User: How does a binder grip a surface that mixes acidic side chains, exposed backbone and hydrophobic patches? My target is a bacterial glutaredoxin, and my binder is a nanobody, numbered sequentially.

Target: MTWQLTLYSRKDCCLCEEMKGVVRQVAGRLPLEMEEIDVDSAPDLQEKYGNEVPVLFINGRKAFKYRVTEGELKKRLRRKRL

Starting design: EVQLLESGGGEVQPGGSLRLSCAASGFTLSIYNMHWYRQAPGKQREWVSTIYIGVGDRYAESVKGRFTISRDNAKNTLYLQMSSLRAEDTAVYYCARRNTLPGGGDVWGQGTLVTVKP

In silico complex, binder last:
Amino acid sequence: MTWQLTLYSRKDCCLCEEMKGVVRQVAGRLPLEMEEIDVDSAPDLQEKYGNEVPVLFINGRKAFKYRVTEGELKKRLRRKRL
Amino acid sequence: EVQLLESGGGEVQPGGSLRLSCAASGFTLSIYNMHWYRQAPGKQREWVSTIYIGVGDRYAESVKGRFTISRDNAKNTLYLQMSSLRAEDTAVYYCARRNTLPGGGDVWGQGTLVTVKP
């Protein structure tokens, strides 16, 4: 079973790079895919999430904003059955 | 396995309309951002539209106001409603599911041809 993540992010964003790093580490241990979306690529994305980046969706639902630890992410991905 | 299958292409007069379908199998379409791209003869594939998780939909400037992306979660199918078609819309249209992680793979359909006759 593969988890689908969507990350709304921005260039030159330290928190965004940190969150991407956490996702990459977890992707080495759990089956997940991610699409990263640059919020500055469109005015409507910028309006919706421009003040909330990074924001991470897991299987279509908003899950984390600004920061997440590897432990928190793994825990969230393993809770899907419960 | 994971597959995308486009349909609904054909020949149409300028100003006409078509609805393209993209049937997904092997995954739940509603939890992915889903995209339409097109490729005209002799040109590079270009982005057309995306339906995003948590936001909504976006369109290339060249199709804005004429095309509408949507999905039917019960049928696990993505749609592109095209109206006011022009000759420059002639292309093979593809739906796609993208993965931007390093080493990740995109999933593309085989495409459906839309021809807008002069």

Expert: It has to pair polar groups while covering nonpolar ones. Here CDR1 and CDR3 meet the target strand carrying Glu33, Met34 and Glu35, while CDR2 reaches Tyr8 and the helix around Leu45. All structures and binding effects here are computed predictions, not laboratory measurements. Each candidate is compared with the working design, the best so far.

User: Binder Val55 touches target Tyr8, Leu45 and Tyr49; binder Asn99 meets Glu33 and the Met34 backbone. Is swapping valine 55 to tyrosine and asparagine 99 to tyrosine neutral?

Expert: No, it is predicted to be very detrimental. Tyr55 hydrogen-bonds to target Asp44 but leaves Tyr8, and Tyr99 loses the Met34 bond. Neighbouring contacts also go, suggesting crowding.

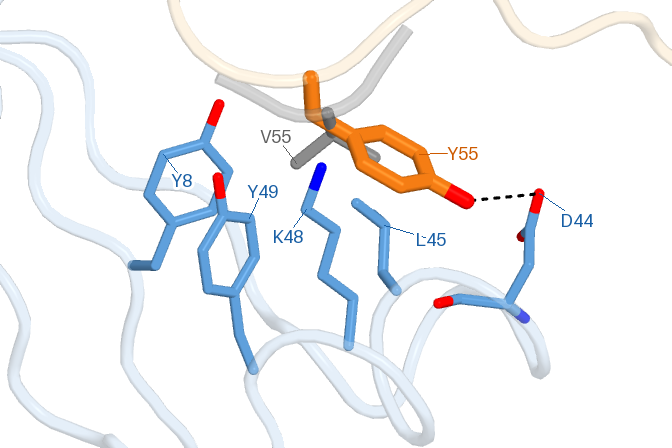
Valine 55 (gray) to tyrosine (orange), with target Tyr8, Asp44 and Leu45 in blue. The close-ups each come from a single predicted structure, whose polar contacts are dashed; the discussion ignores those that don't recur across predictions.

User: Binder Tyr32 rests against target Gln4. Does tyrosine 32 to asparagine, with valine 55 to tryptophan and asparagine 99 to arginine, strengthen the hold?

Expert: No, predicted binding gets much weaker. No reliable bound arrangement emerges, so contacts cannot explain it.

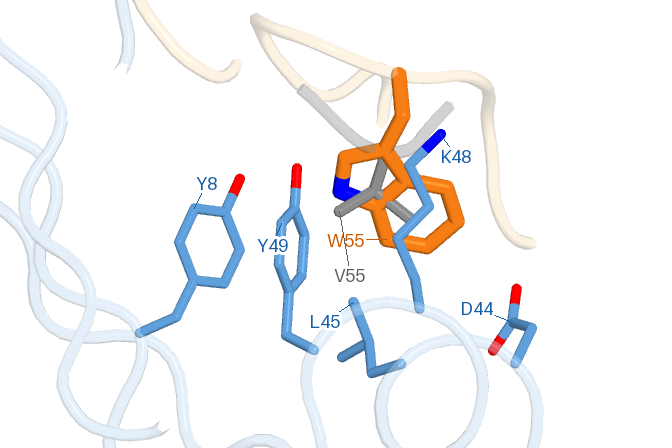
Valine 55 to tryptophan, near target Tyr8, Leu45 and Tyr49.

User: What's the verdict on valine 55 to alanine with glycine 56 to alanine, where the glycine has no lasting partner?

Expert: Favourable: modelled binding improves, and this becomes the working design. Both alanines only graze the target, and binder Gly54 gains a backbone hydrogen bond to target Lys48. Small side chains may help CDR2 settle against the helix.

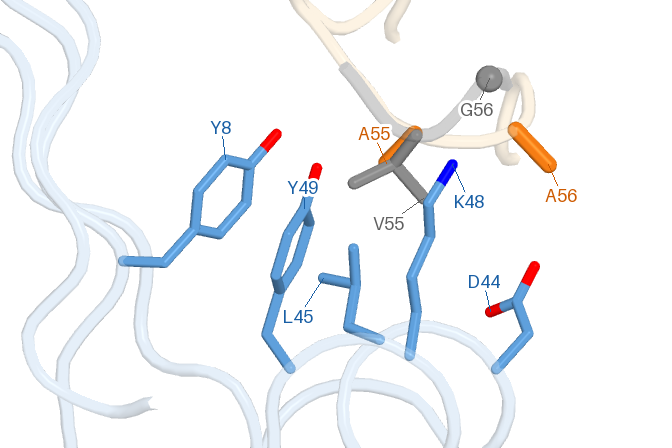
Valine 55 and glycine 56 to alanine, beside target Asp44, Leu45 and Lys48.

User: Binder His35 hydrogen-bonds to target Glu35. Sort histidine 35 to arginine plus asparagine 99 to serine: stronger, weaker or unchanged?

Expert: Much weaker in the prediction, with no dependable placement. Arginine's charge suits glutamate, but its length may not fit; either swap could be responsible.

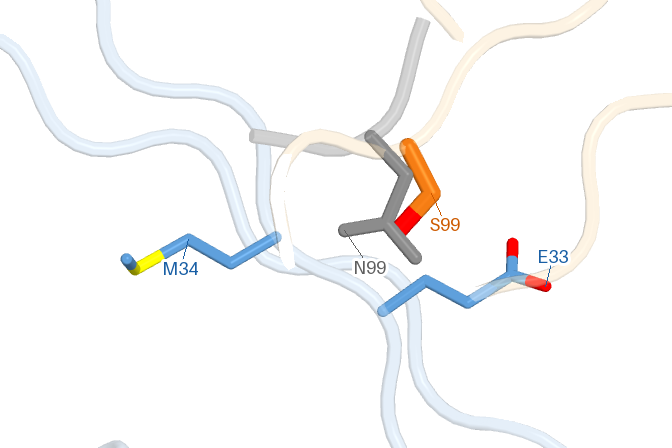
Asparagine 99 to serine, by target Glu33 and Met34.

User: Binder Thr100 hydrogen-bonds to the target backbone at Met34 and Glu36. Is asparagine 99 to tryptophan with threonine 100 to serine worth synthesizing for tighter binding?

Expert: No, it is expected to bind far worse. Ser100 keeps the backbone pairing, but Trp99 loses its Met34 bond and binder Leu101 leaves target Leu32 and Glu33. The large ring may displace the loop.

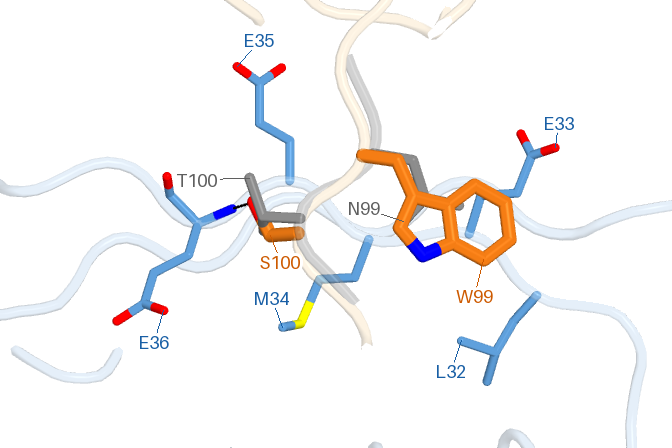
Asparagine 99 to tryptophan and threonine 100 to serine, along target Leu32 to Glu36.

User: Binder Asn33 bonds to target Thr6 and Glu35, and binder Gly54 to Lys48 and Tyr49. Does swapping asparagine 33 and glycine 54 to histidine make binding tighter or looser?

Expert: Looser, as modelled. His33 keeps the Thr6 bond and His54 bonds to target Tyr8, but binder Ile53 loses Tyr8 and Phe57. The new contacts seem to displace existing ones.

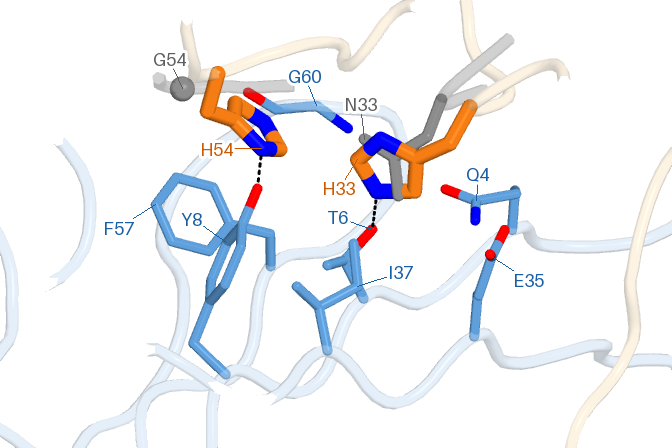
Asparagine 33 and glycine 54 to histidine, with target Thr6, Tyr8 and Phe57.

User: Binder Leu101 covers target Leu32 to Met34. Is threonine 100 to arginine with leucine 101 to histidine neutral?

Expert: No, predicted binding falls sharply, and the complex is uncertain. Losing hydrophobic cover beside the backbone pairing may contribute.

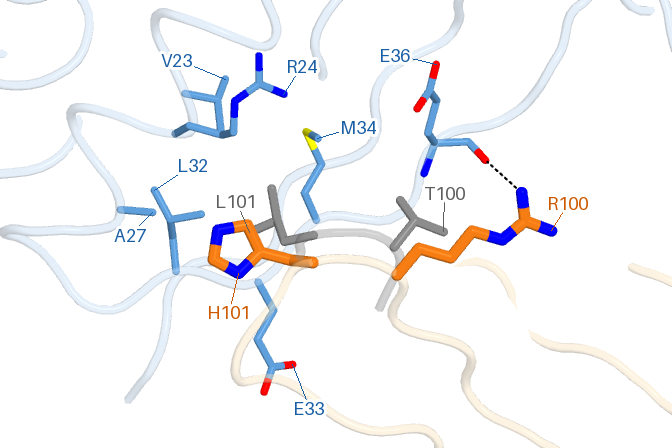
Threonine 100 to arginine and leucine 101 to histidine, near target Arg24, Leu32 and Met34.

User: Binder Pro102 touches target Arg24; the following glycines lack stable contacts. Do proline 102 to lysine, glycine 103 to proline and glycine 104 to serine strengthen the hold?

Expert: Yes, predicted binding strengthens, and all three join the working design. None steadily touches the target, and binder Asn99 and Leu101 lose contacts, so the interface doesn't explain the gain. Replacing glycines may stiffen CDR3.

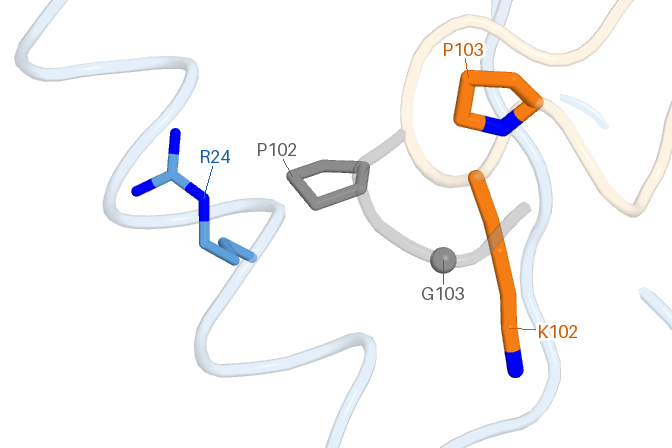
Proline 102 to lysine and glycine 103 to proline, with target Arg24.

User: Binder Tyr32 now hydrogen-bonds to target Glu33, which forms a salt bridge with binder Arg97. What's the verdict on tyrosine 32 to tryptophan with arginine 97 to lysine?

Expert: Unfavourable, with much weaker computed binding. Lys97 keeps the bridge, while Trp32 spreads onto target Leu5 and Met34 but loses the hydrogen bond. Polar geometry around Glu33 may matter more than coverage.

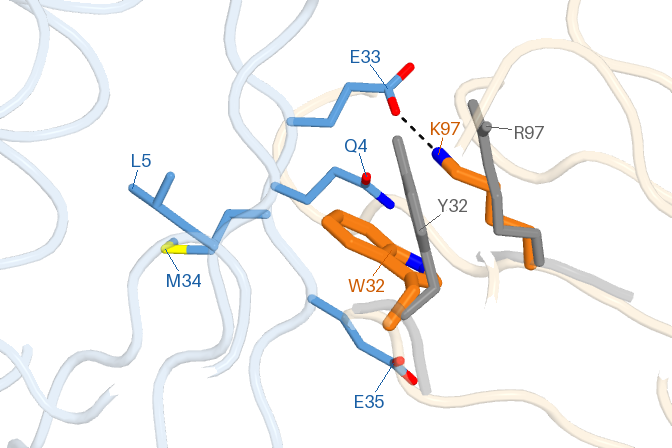
Tyrosine 32 to tryptophan and arginine 97 to lysine, around target Gln4 and Glu33.

User: Binder Ile31 touches target Gln4 and Asn59, binder Gly54 bonds to Tyr49, and binder Asn99 just brushes the strand. Which bin fits isoleucine 31 to threonine, glycine 54 to phenylalanine and asparagine 99 to threonine?

Expert: A far weaker binder, by prediction. Its placement is unresolved, though a ring may fit poorly in the glycine's turn.

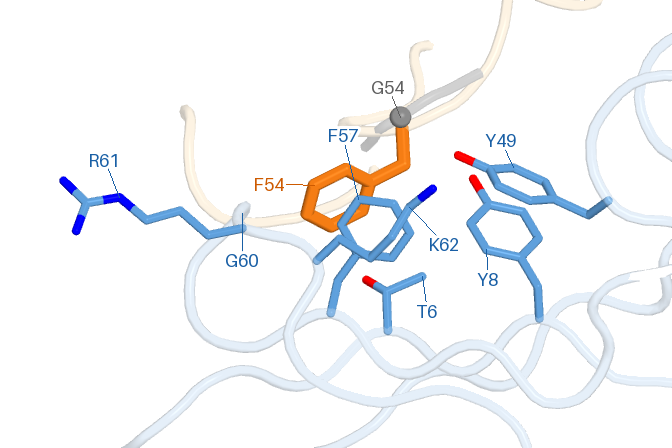
Glycine 54 to phenylalanine, laid onto the earlier design's pose, near target Tyr8, Tyr49 and Phe57.

User: Binder Ile53 meets target Tyr8, Phe57 and Gly60; binder Arg58 touches Ala42. Is isoleucine 53 to valine with arginine 58 to serine worth making?

Expert: Probably not; predicted binding looks unchanged, so the working design stays. Val53, also branched and hydrophobic, preserves those contacts. Ser58 only skims Ala42, perhaps offset by neighbours gaining helix contacts.

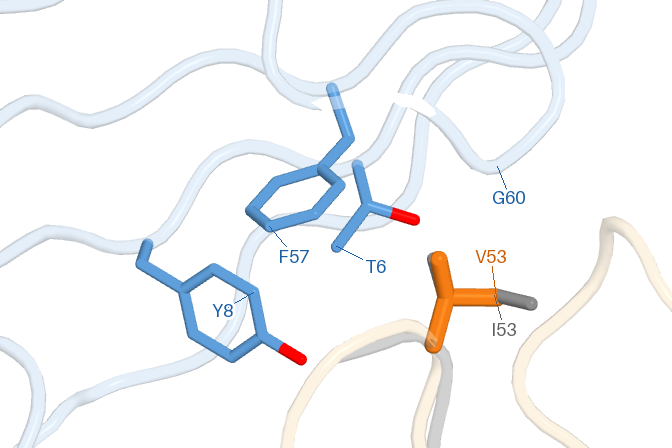
Isoleucine 53 to valine, with target Tyr8, Phe57 and Gly60.

User: Tighter or looser with tyrosine 32 to glutamine and threonine 100 to tyrosine, replacing partners of target Glu33 and Met34?

Expert: Much looser, the model predicts. Tyr100 reaches target Lys20 and Arg24 but drops the bond to Glu36's backbone, and Gln32 loses Glu33. Those polar losses may outweigh the added reach.

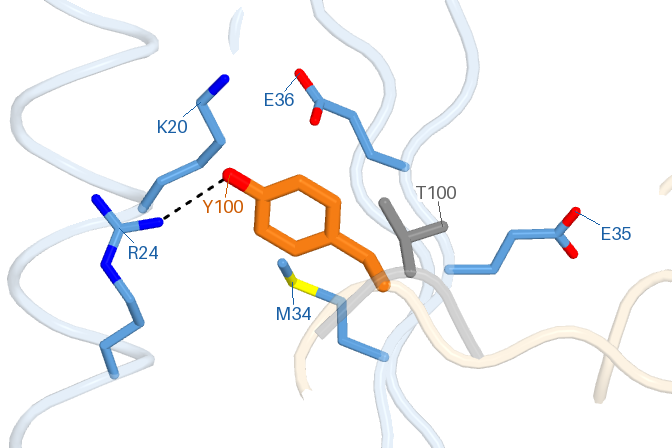
Threonine 100 to tyrosine, among target Lys20, Arg24 and Met34.

User: Binder Tyr32 still contacts target Gln4 and Glu33, while binder Asp57 has no regular partner. Is tyrosine 32 to arginine with aspartate 57 to proline neutral?

Expert: No, it is predicted to be beneficial, and both swaps enter the working design. Arg32 hydrogen-bonds to Gln4 and forms a salt bridge with Glu33, while binder Asn33 switches to target Tyr8. Pro57 stays off the interface. Both swaps make the binder more positive, which plausibly suits this acidic site.

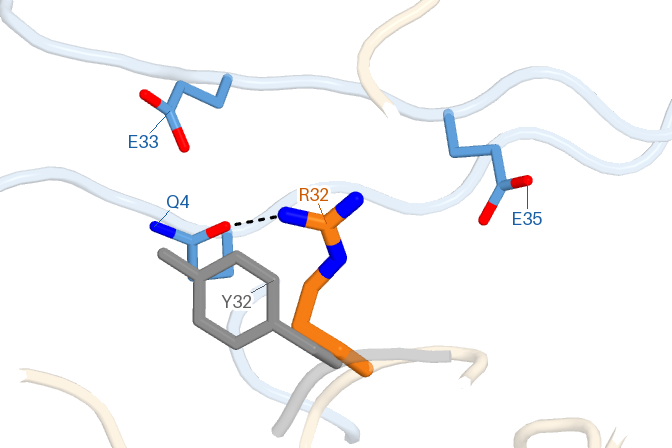
Tyrosine 32 to arginine, with target Gln4, Glu33 and Glu35.

User: Binder Ala55 now lies against target Asp44 and Leu45. Does asparagine 33 to proline with alanine 55 to valine strengthen the hold?

Expert: No, modelled binding stays roughly level, and neither is kept. Pro33 trades the Tyr8 bond for contact with target Thr6 and Ile37, Val55 adds Lys48, and binder Arg32 shifts to target Glu35. Gains and losses may cancel.

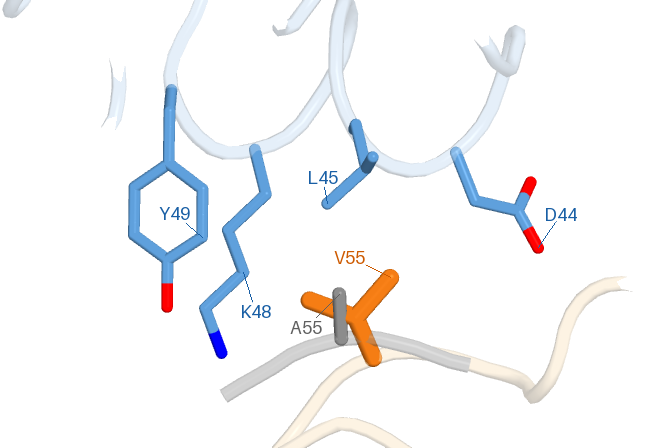
Alanine 55 to valine, against target Asp44, Leu45 and Lys48.

User: What's the verdict on asparagine 33 to tyrosine with arginine 97 to glutamine, replacing partners of target Tyr8 and Glu33?

Expert: Very unfavourable for predicted binding, without a trustworthy structure. Glutamine cannot form the salt bridge, and tyrosine may crowd the sheet.

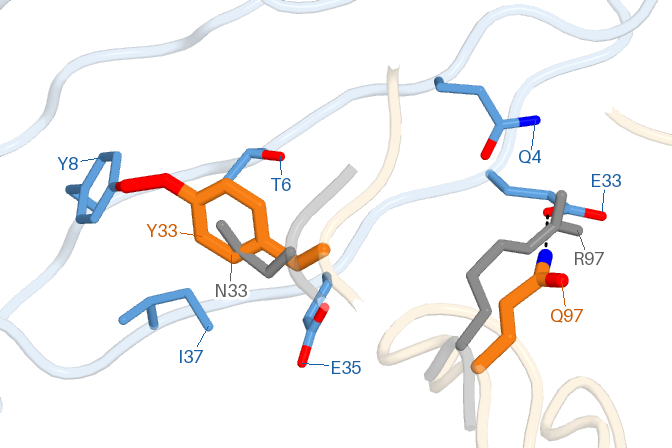
Asparagine 33 to tyrosine and arginine 97 to glutamine, near target Tyr8, Glu33 and Glu35.

User: Binder Ala56 now bonds through its backbone to target Asp44. Sort alanine 55 to tyrosine plus alanine 56 to tyrosine: stronger, weaker or unchanged?

Expert: Far weaker, as computed. Tyr55 loses steady contact, Tyr56 bonds to target Lys48 instead, and binder Asn33 and Ile53 lose their Tyr8 bonds. The rings probably push CDR2 out of position.

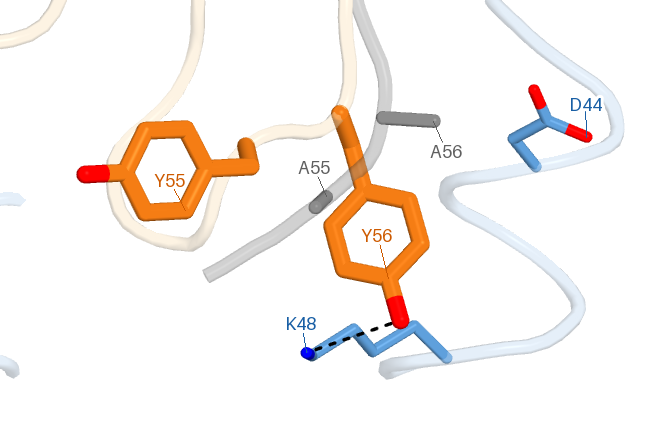
Alanines 55 and 56 to tyrosine, with the old binder laid onto the new pose, by target Asp44 and Lys48.

User: Binder Tyr52 covers target Ile37, Ala42 and Leu45; binder Arg98 touches Glu35. Is a candidate with asparagine 33 to tyrosine, tyrosine 52 to glutamate and arginine 98 to valine worth synthesizing?

Expert: No, expected binding is far worse. The geometry is uncertain, but glutamate seems ill suited to a hydrophobic patch flanked by acids.

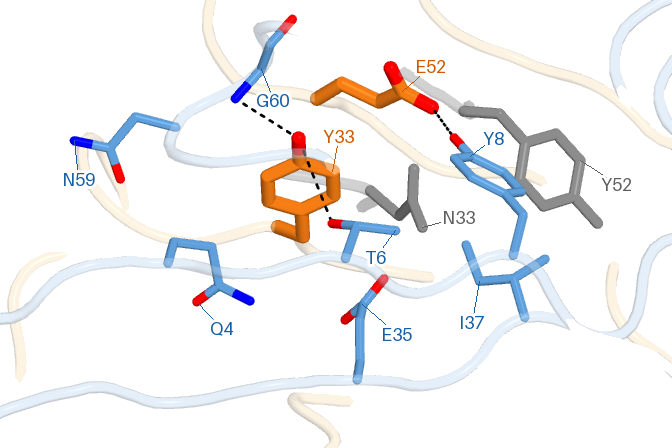
Asparagine 33 to tyrosine and tyrosine 52 to glutamate, near target Tyr8, Glu35 and Ile37.

User: Binder His35 bonds to target Glu35, and binder Arg58 to Ser41's backbone. Tighter or looser with histidine 35 to asparagine and arginine 58 to isoleucine?

Expert: Much looser in the prediction. Both bonds vanish, and binder Arg98 leaves Glu35. Since an earlier candidate tolerates losing Arg58, the shorter Asn35 is the likelier cause.

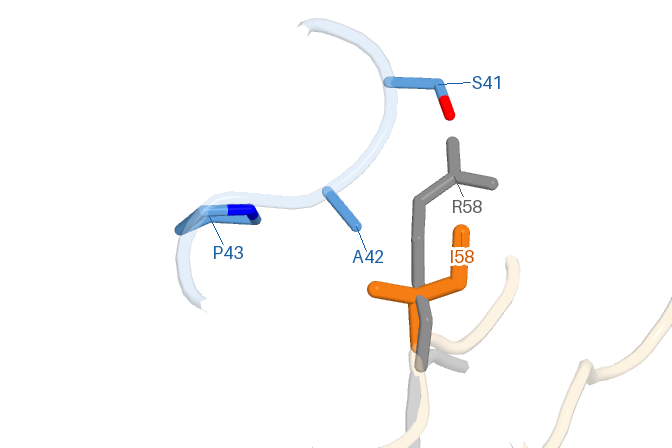
Arginine 58 to isoleucine, beside target Ser41, Ala42 and Pro43.

User: Binder Asn33 bonds to target Tyr8, and binder Asn99 touches Glu33. Is swapping asparagines 33 and 99 to serine neutral?

Expert: No, it is predicted to be detrimental. Ser99 hydrogen-bonds to Glu33, but Ser33 makes only glancing contact, perhaps being too short to bond or fill the space.

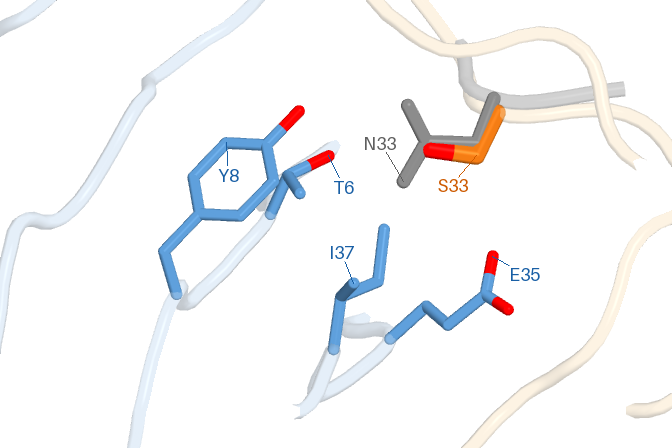
Asparagine 33 to serine, with target Thr6, Tyr8, Glu35 and Ile37.

User: Which design comes out best overall?

Expert: The working design carrying Arg32, Ala55, Ala56, Pro57, Lys102, Pro103 and Ser104. Its interface is confidently modelled, and its predicted binding is far better than the starting design's.

Final design: EVQLLESGGGEVQPGGSLRLSCAASGFTLSIRNMHWYRQAPGKQREWVSTIYIGAAPRYAESVKGRFTISRDNAKNTLYLQMSSLRAEDTAVYYCARRNTLKPSGDVWGQGTLVTVKP

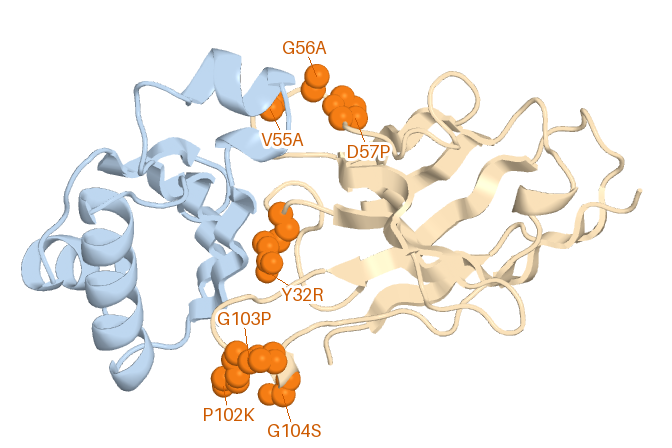
The final complex, target pale blue and binder pale orange, with changed side chains as orange spheres.

User: What does this target want from a binder?

Expert: The swaps come in groups, so individual roles are inferred. Facing target Glu33 and Glu35, the predictions favour positive charges and hydrogen-bond donors: binder Arg32, His35, Arg97 and Arg98. Binder Thr100 pairs with the exposed strand backbone, with hydrophobic Leu101 beside it. Position 33 suits a compact residue, asparagine or proline.

Elsewhere they favour hydrophobic contact from binder Ile31, Tyr52 and a branched residue at 53, then glycine at 54 and small side chains at 55 and 56, which let the loop's backbone bond to the helix. Stiffer loops just outside the interface may also help.

They disfavour aromatic rings at binder positions 33, 54 to 56, 99 and 100, and swaps that give up polar links to the acidic strand in exchange for broader contact.